# A nanobody interface with Succinivibrio TusD

The starting design is a 119-residue nanobody (VHH) that rests all three CDR loops on TusD, a DsrE family subunit of the TusBCD sulfur relay complex from Succinivibrio. All structures and binding outcomes here come from computation, and none has been measured.

Target sequence: MKVLVIIKSPPASQVVHEIATNTIGQLCSNSDVEISGIFFTDSSVSLSSKGICQISSLCNLQENYLKISKNMSIPLFVCGRAFMEQGLAKENICDGFVLSGNMELSMLICSTDKILEF

Starting nanobody: EVQLLESGGGEVQPGGSLRLSCAASGFTIRLYIMSWYRQAPGKQREWVSHILGVGSTEYAESVKGRFTISRDNAKNTLYLQMSSLRAEDTAVYYCARQIQPDDPEDSVWGQGTLVTVKP

The predicted pose of the binder on its target:
């Protein structure tokens, strides 16, 4: 079963992100599940910024997503439009995130069996 | 220690085929956009093809239908299968890692492999 995870919630929504990362961890432990990617859009896109690490708790959250991505080989996609609309430049993208658009999201949706949103 | 190492270039007759390889180390190719570029003598480096993080592929119009980009995630290796080669395909071919399409200034580059199509 292929799962797409979409993250929309602002980085400061601590409880939502704890639920999201715990859910991702549970899915990764299930051999019948493959996570095709984690897609950051809406208010969540600032989690992909280098600047998020000015705030310790948000830096830890970014590091958690990066560790999941590296350990489980799960791509981290960031909506480029939403990123730029928050006044962030591409030079601010933290290593480990890839800028993506609506076409890439549509292709991910079409190739997955289940979508989880947080 | 991010590195890209291209291989598989050589001399070929028009209409012939070659397969280029790009061995990646220090990162996981599945997590990034991987691209092929080429540079003919006296010309600027031009985009040939990419495979996006989602797995979709795109090609320059000049190579569409003749070239196929692919990746082997288990071997951490990018490929370019070239067929129906023409004299204008003669160039040094470069592998690149990118975080957005067609962004050569922010790319990590290999050293290149020469393809020569002899008349």
């Amino acid at each position: 079963m292929k799962v797409l995870v979409i993250i929309k919630s602002p980085p400061a929504s601590q409880v939502v992100h704890e639920i999201a990362t715990n859910t991702i961890g549970q899915l990764c432990s299930n051999s019948d599940v493959e996570i095709s990617g984690i897609f950051f859009t809406d208010s969540s896109v600032s989690l992909s910024s280098k600047g998020i690490c000015q705030i310790s708790s948000l830096c830890n959250l970014q590091e958690n997503y990066l560790k999941i991505s590296k350990n489980m080989s799960i791509p981290l996609f960031v909506c480029g439009r939403a990123f730029m609309e928050q006044g962030l430049a591409k030079e601010n993208i933290c290593d480990g995130f890839v800028l993506s658009g609506n076409m890439e999201l549509s292709m991910l949706i079409c190739s997955t069996d289940k979508i989880l949103e947080f | 220690e991010v590195q890209l190492l291209e291989s598989g270039g050589g001399e070929v007759q028009p209409g012939g085929s070659l397969r280029l390889s790009c061995a990646a180390s220090g990162f996981t190719i599945r997590l990034y956009i991987m691209s092929w570029y080429r540079q003919a003598p006296g010309k600027q480096r031009e985009w040939v093809s990419h495979i996006l993080g989602v797995g979709s592929t795109e090609y320059a119009e000049s190579v569409k239908g003749r070239f196929t980009i692919s990746r082997d995630n288990a071997k951490n290796t990018l490929y370019l299968q070239m067929s129906s080669l023409r004299a204008e395909d003669t160039a040094v071919y470069y592998c690149a890692r990118q975080i957005q399409p067609d962004d050569p200034e922010d790319s990590v580059w290999g050293q290149g492999t020469l393809v020569t199509v002899k008349p």

Numbering is sequential along each chain and follows no antibody scheme. In CDR1, R30 hydrogen bonds to the backbone of target S73, L31 lies against target S73, I74 and P75, Y32 hydrogen bonds to target D95, and I33 touches target V98. In CDR2, L52 meets target E104, V54 covers target F77 and L108, and S56 rests on target M107.

In CDR3, I99 contacts target I93 and forms a backbone-to-backbone hydrogen bond with target L99, a strand residue that binder Q100 also touches. Binder D103 and D106 form salt bridges with target K90. Each variant is made from and compared with the current lead, initially this design.

## Loop contacts around target P75 and L99

G53D, in CDR2, greatly decreases predicted affinity. The glycine only grazes target P75 and F77, and with aspartate the nanobody has no reliable modelled placement. A likely reason is the cost of taking a carboxylate out of water to face nonpolar rings.

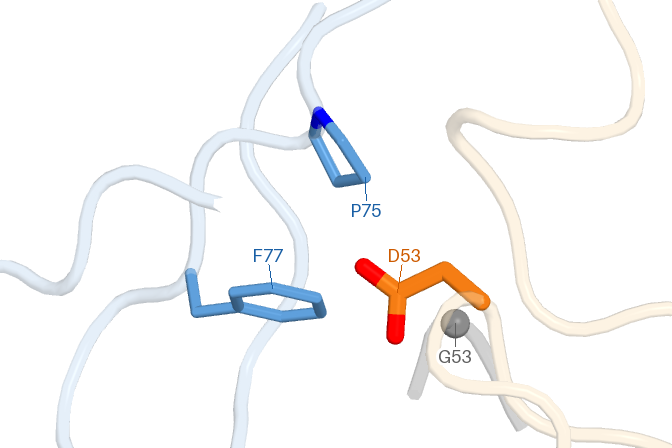
G53D is overlaid on the current lead's pose near target P75 and F77, with the old residue in gray, the new one in orange and target residues in blue. These views use one predicted model apiece and draw its polar contacts as dashes; only those that persist from model to model count as bonds in the text.

With L31W in CDR1, predicted binding is much weaker. Leucine fits against the target loop at S73, I74 and P75, whereas the tryptophan variant yields no trustworthy pose. Both side chains are hydrophobic, which suggests that the size or shape of the indole is the difficulty.

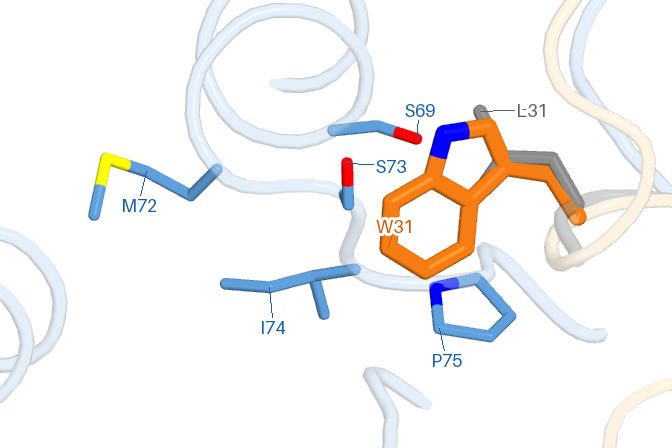
L31W is superimposed on the current lead's pose beside target S73, I74 and P75.

The CDR3 mutation Q100F is predicted to destabilize the complex severely. Glutamine leans on target L99, but the phenylalanine variant cannot be placed with confidence. Although an aromatic ring can pair well with leucine, it may be too broad and rigid for this space.

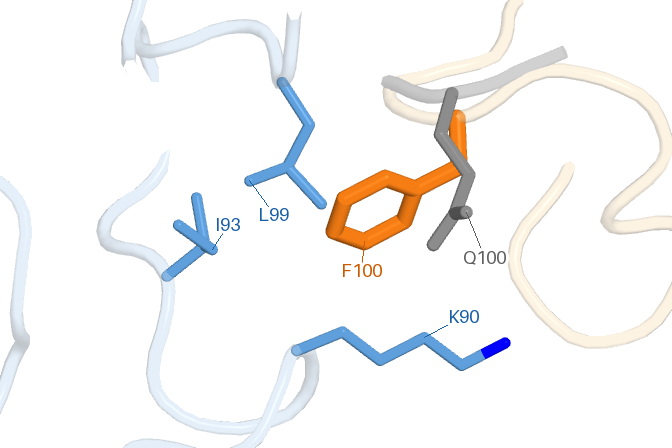
Q100F is laid onto the current lead's pose with target K90, I93 and L99.

## The target's strands and their polar border

Predicted affinity decreases with I33L+V54W. In the current lead, binder I33 touches target V98 and binder V54 touches target F77 and L108; the variant's binding geometry is uncertain. Both mutations remove a beta-branched side chain and tryptophan adds considerable bulk, so either could spoil the fit.

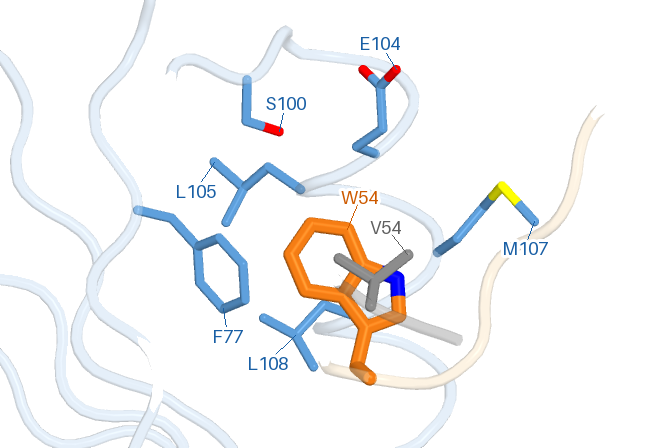
V54W is shown among target F77, E104, M107 and L108.

Y32M+D103Y makes predicted binding far weaker. Methionine lacks the hydroxyl that binder Y32 can offer target D95, and tyrosine lacks the charge that pairs binder D103 with target K90. No dependable pose emerges, and the effects of the two mutations cannot be separated.

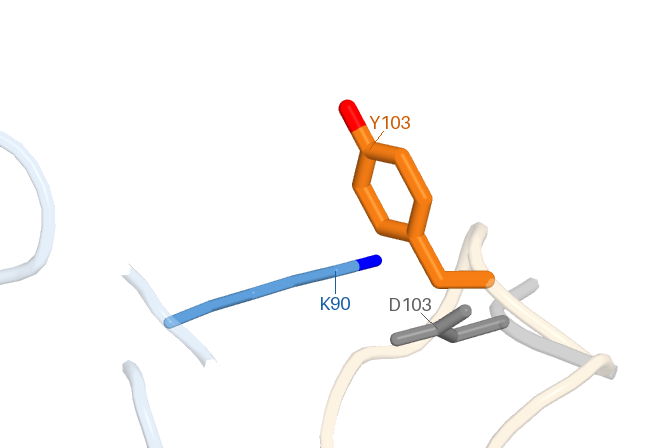
D103Y is overlaid on the current lead's pose next to target K90.

For L31Y+Y32T, predicted affinity decreases sharply. The original CDR1 pair spans the target's S73 to P75 loop and D95, while the new pair's contacts remain unresolved. Tyrosine at binder position 31 may be too large, as tryptophan may be, and threonine may be too short to reach target D95.

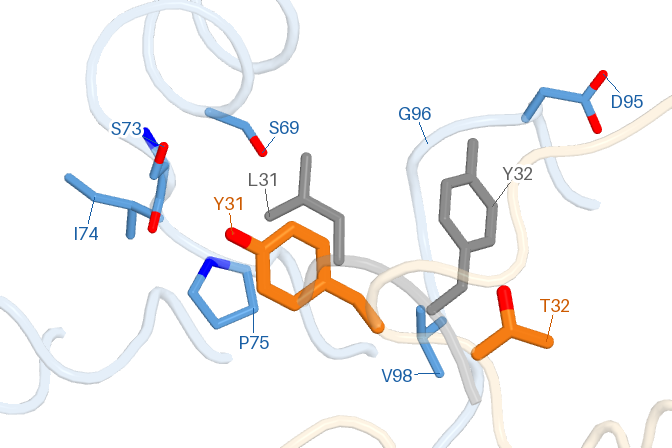
L31Y+Y32T is shown with target S73, I74, P75, D95 and G96.

In CDR2, G53M+V54K is predicted to destabilize the complex greatly. The glycine and valine face a nonpolar patch made of target P75, F77 and L108, and their replacement leaves no convincing bound arrangement. The long side chains could crowd the patch, and lysine would also bring a charge to it.

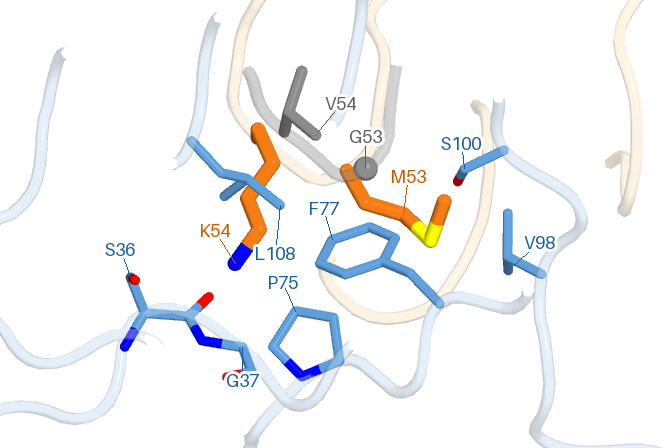
G53M+V54K is laid onto the current lead's pose near target P75, F77, V98 and L108.

Predicted binding is weaker with Q100D. Glutamine's contact with target L99 has no clear successor, because the variant's pose is uncertain. Target K90 offers a positive charge nearby, but a short carboxylate may be poorly tolerated so close to the leucine.

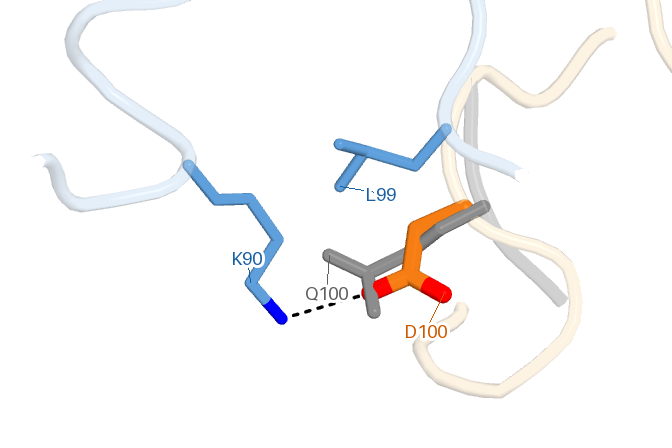
Q100D is shown beside target K90 and L99.

G53P+Q100A greatly increases predicted affinity and becomes the current lead. Where glycine only brushes the surface, binder P53 sits against target P75, F77 and V98, while binder A100 keeps the contact with target L99. Elsewhere, binder Y32 gains a contact with target G96 and binder V54 with target M107, although binder D103 and D106 lose their salt bridges to target K90.

Proline plausibly fills a small nonpolar hollow and stiffens CDR2, and alanine may let CDR3 settle more easily. Neither mutation is tested alone, so the gain belongs to the pair.

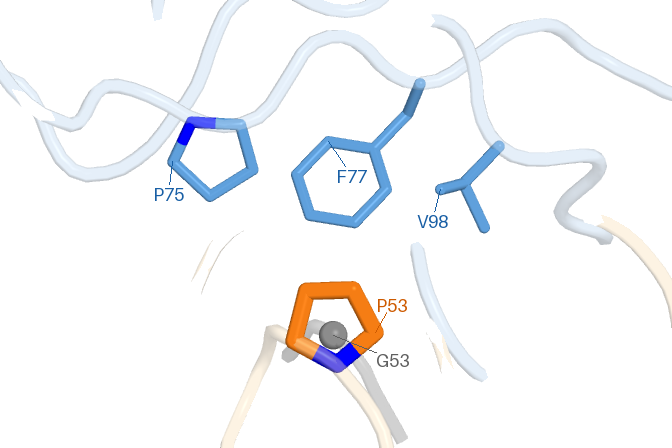
G53P is shown against target P75, F77 and V98.

## The target's S73 loop and central hydrophobic face

R30H, in CDR1, is predicted to stabilize the complex and is carried forward. Both arginine and histidine hydrogen bond to the backbone of target S73, but arginine lies against target P75 and histidine against S73 itself. The compact ring may supply the same polar contact with less flexibility to give up on binding.

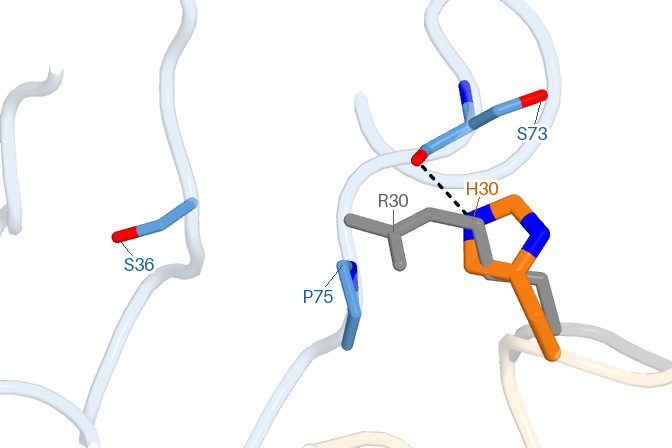
R30H is shown near target S36, S73 and P75.

With V54L, predicted binding is much weaker, so valine stays. Leucine still touches target F77 and L108 but loses valine's contact with target M107. A new hydrogen bond from binder Y32 to the backbone of target G96 does not compensate. Together with the tryptophan and lysine variants, this suggests that the site suits a short, beta-branched residue and that hydrophobicity alone is insufficient.

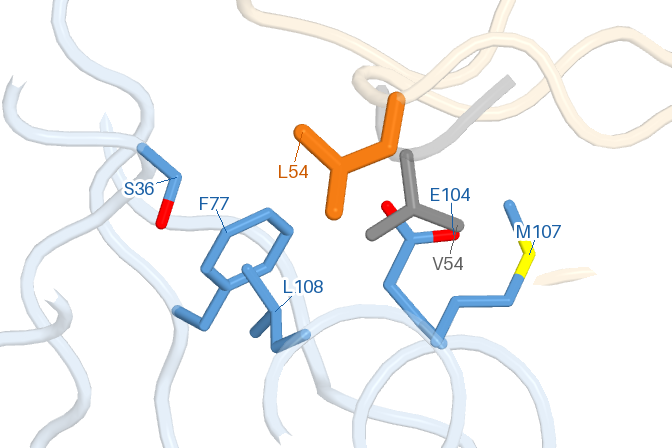
V54L is shown among target F77, E104, M107 and L108.

A100D causes a large decrease in predicted affinity. Aspartate keeps the contact with target L99 and adds a salt bridge to target K90, while binder P53 loses touch with target V98. The ion pair probably cannot repay the cost of partly burying a charge and disturbing the packing elsewhere. Aspartate thus fares worse here than either glutamine or alanine.

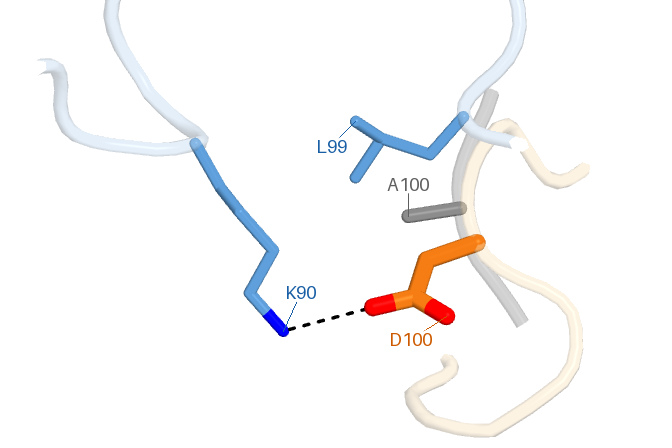
A100D is shown with target K90 and L99.

Y32A+I99L is predicted to destabilize the complex substantially. In the current lead, binder Y32 engages target D95 and G96, and binder I99 touches target I93 while bonding to the backbone of target L99. The variant has no well-defined pose. Alanine removes the aromatic ring, and leucine, though capable of the same backbone bond, changes the side chain's shape; either may be responsible.

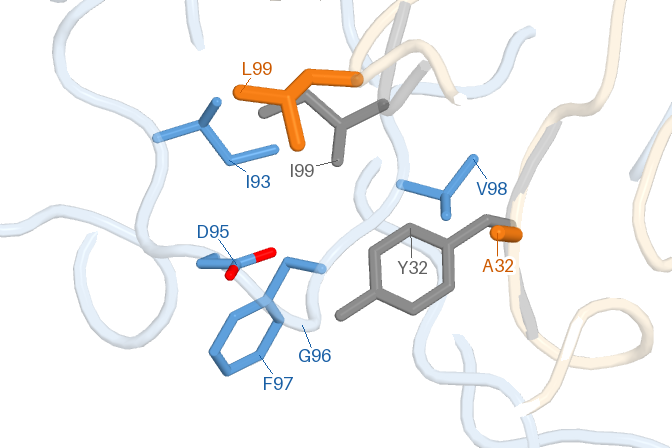
Y32A+I99L is shown near target I93, D95, G96 and V98.

Predicted binding is far weaker for P53R+D103I. Binder P53 nestles against target P75, F77 and V98, and binder D103 still touches target K90, but their replacements cannot be located reliably. A long, charged arginine seems ill suited to the proline's site, in keeping with the aspartate and methionine variants there, though D103I may contribute.

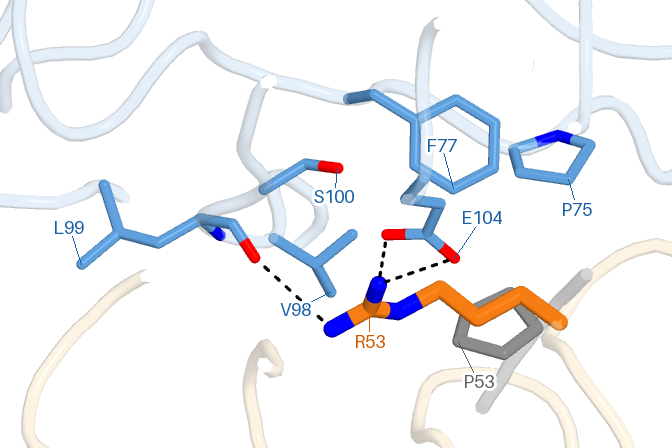
P53R is shown with target P75, F77, V98 and E104.

## The edges near target M103 and E91

S56F leaves predicted affinity essentially unchanged, and the current lead keeps serine. Serine touches target M107, while phenylalanine reaches both M103 and M107 on the same target helix. Aromatic rings often pair well with methionine, but the added contact brings no evident benefit here.

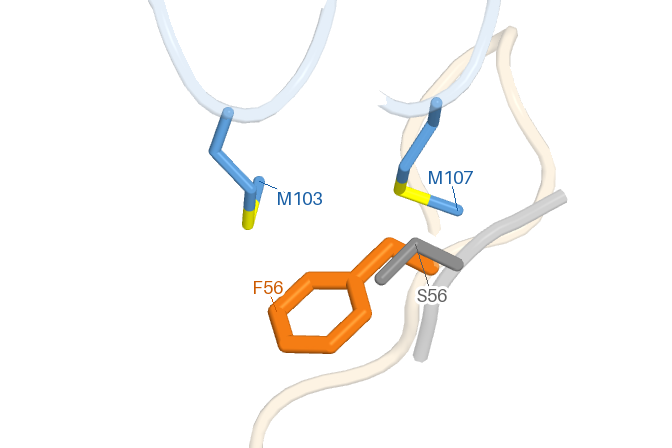
S56F is shown beside target M103 and M107.

With D106N in CDR3, predicted binding is stronger, and the variant becomes the current lead. Aspartate makes only marginal contact with target E91, and asparagine has no persistent target partner. Binder Y32 also loses its hydrogen bond to target D95. These contacts do not explain the gain, although removing a negative charge near the glutamate may relieve repulsion.

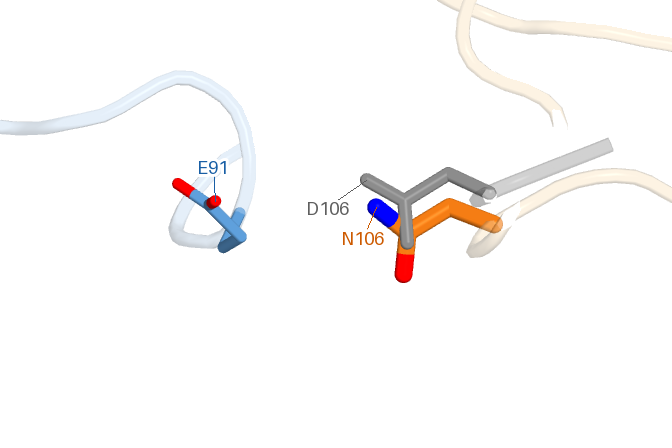
D106N is shown near target E91.

## The interface as a whole

The best design overall carries R30H+G53P+Q100A+D106N. Its predicted binding is much stronger than that of the starting design, and its interface is modelled with confidence.

Final nanobody: EVQLLESGGGEVQPGGSLRLSCAASGFTIHLYIMSWYRQAPGKQREWVSHILPVGSTEYAESVKGRFTISRDNAKNTLYLQMSSLRAEDTAVYYCARQIAPDDPENSVWGQGTLVTVKP

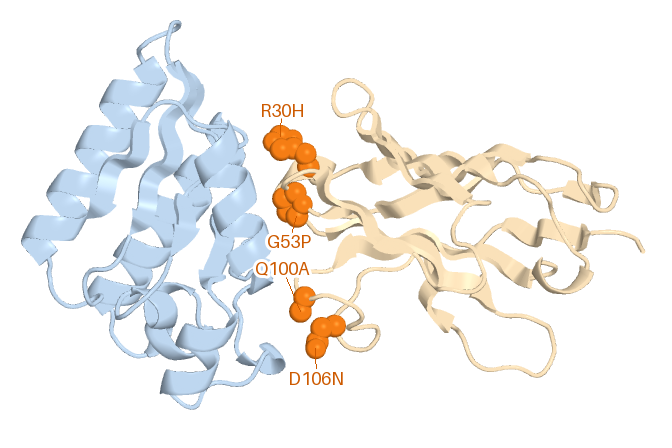
The final complex is shown with the target in pale blue, the binder in pale orange and the side chains that differ from the start as orange spheres.

The predictions favor compact, nonpolar side chains over the target's hydrophobic face. In the final model, binder P53 meets target P75, F77 and V98, and binder V54 meets target F77, E104, M107 and L108. Binder L31 covers the target's S73 to P75 loop, I33 touches target V98, and L52 touches target E104. In CDR3, I99 contacts target I93 and bonds to the backbone of target L99, with a small, neutral A100 beside it. Support for binder P53, I33, I99 and Y32 comes from their contacts and from paired mutations, so their individual importance is less certain.

Around this center, the predictions favor histidine at binder position 30, which in the final model rests on target P75, and neutral asparagine over aspartate at 106. Binder Y32 lies against target G96, binder R97 forms a salt bridge with target D95, and binder position 56 accepts serine or phenylalanine about equally.

The predictions argue against large aromatics at binder positions 31 and 100, long or charged side chains at 53 and 54, and aspartate at 100. Salt bridges to target K90 appear dispensable, and a close fit over the nonpolar face seems to matter more for predicted affinity than an added ion pair or a larger side chain.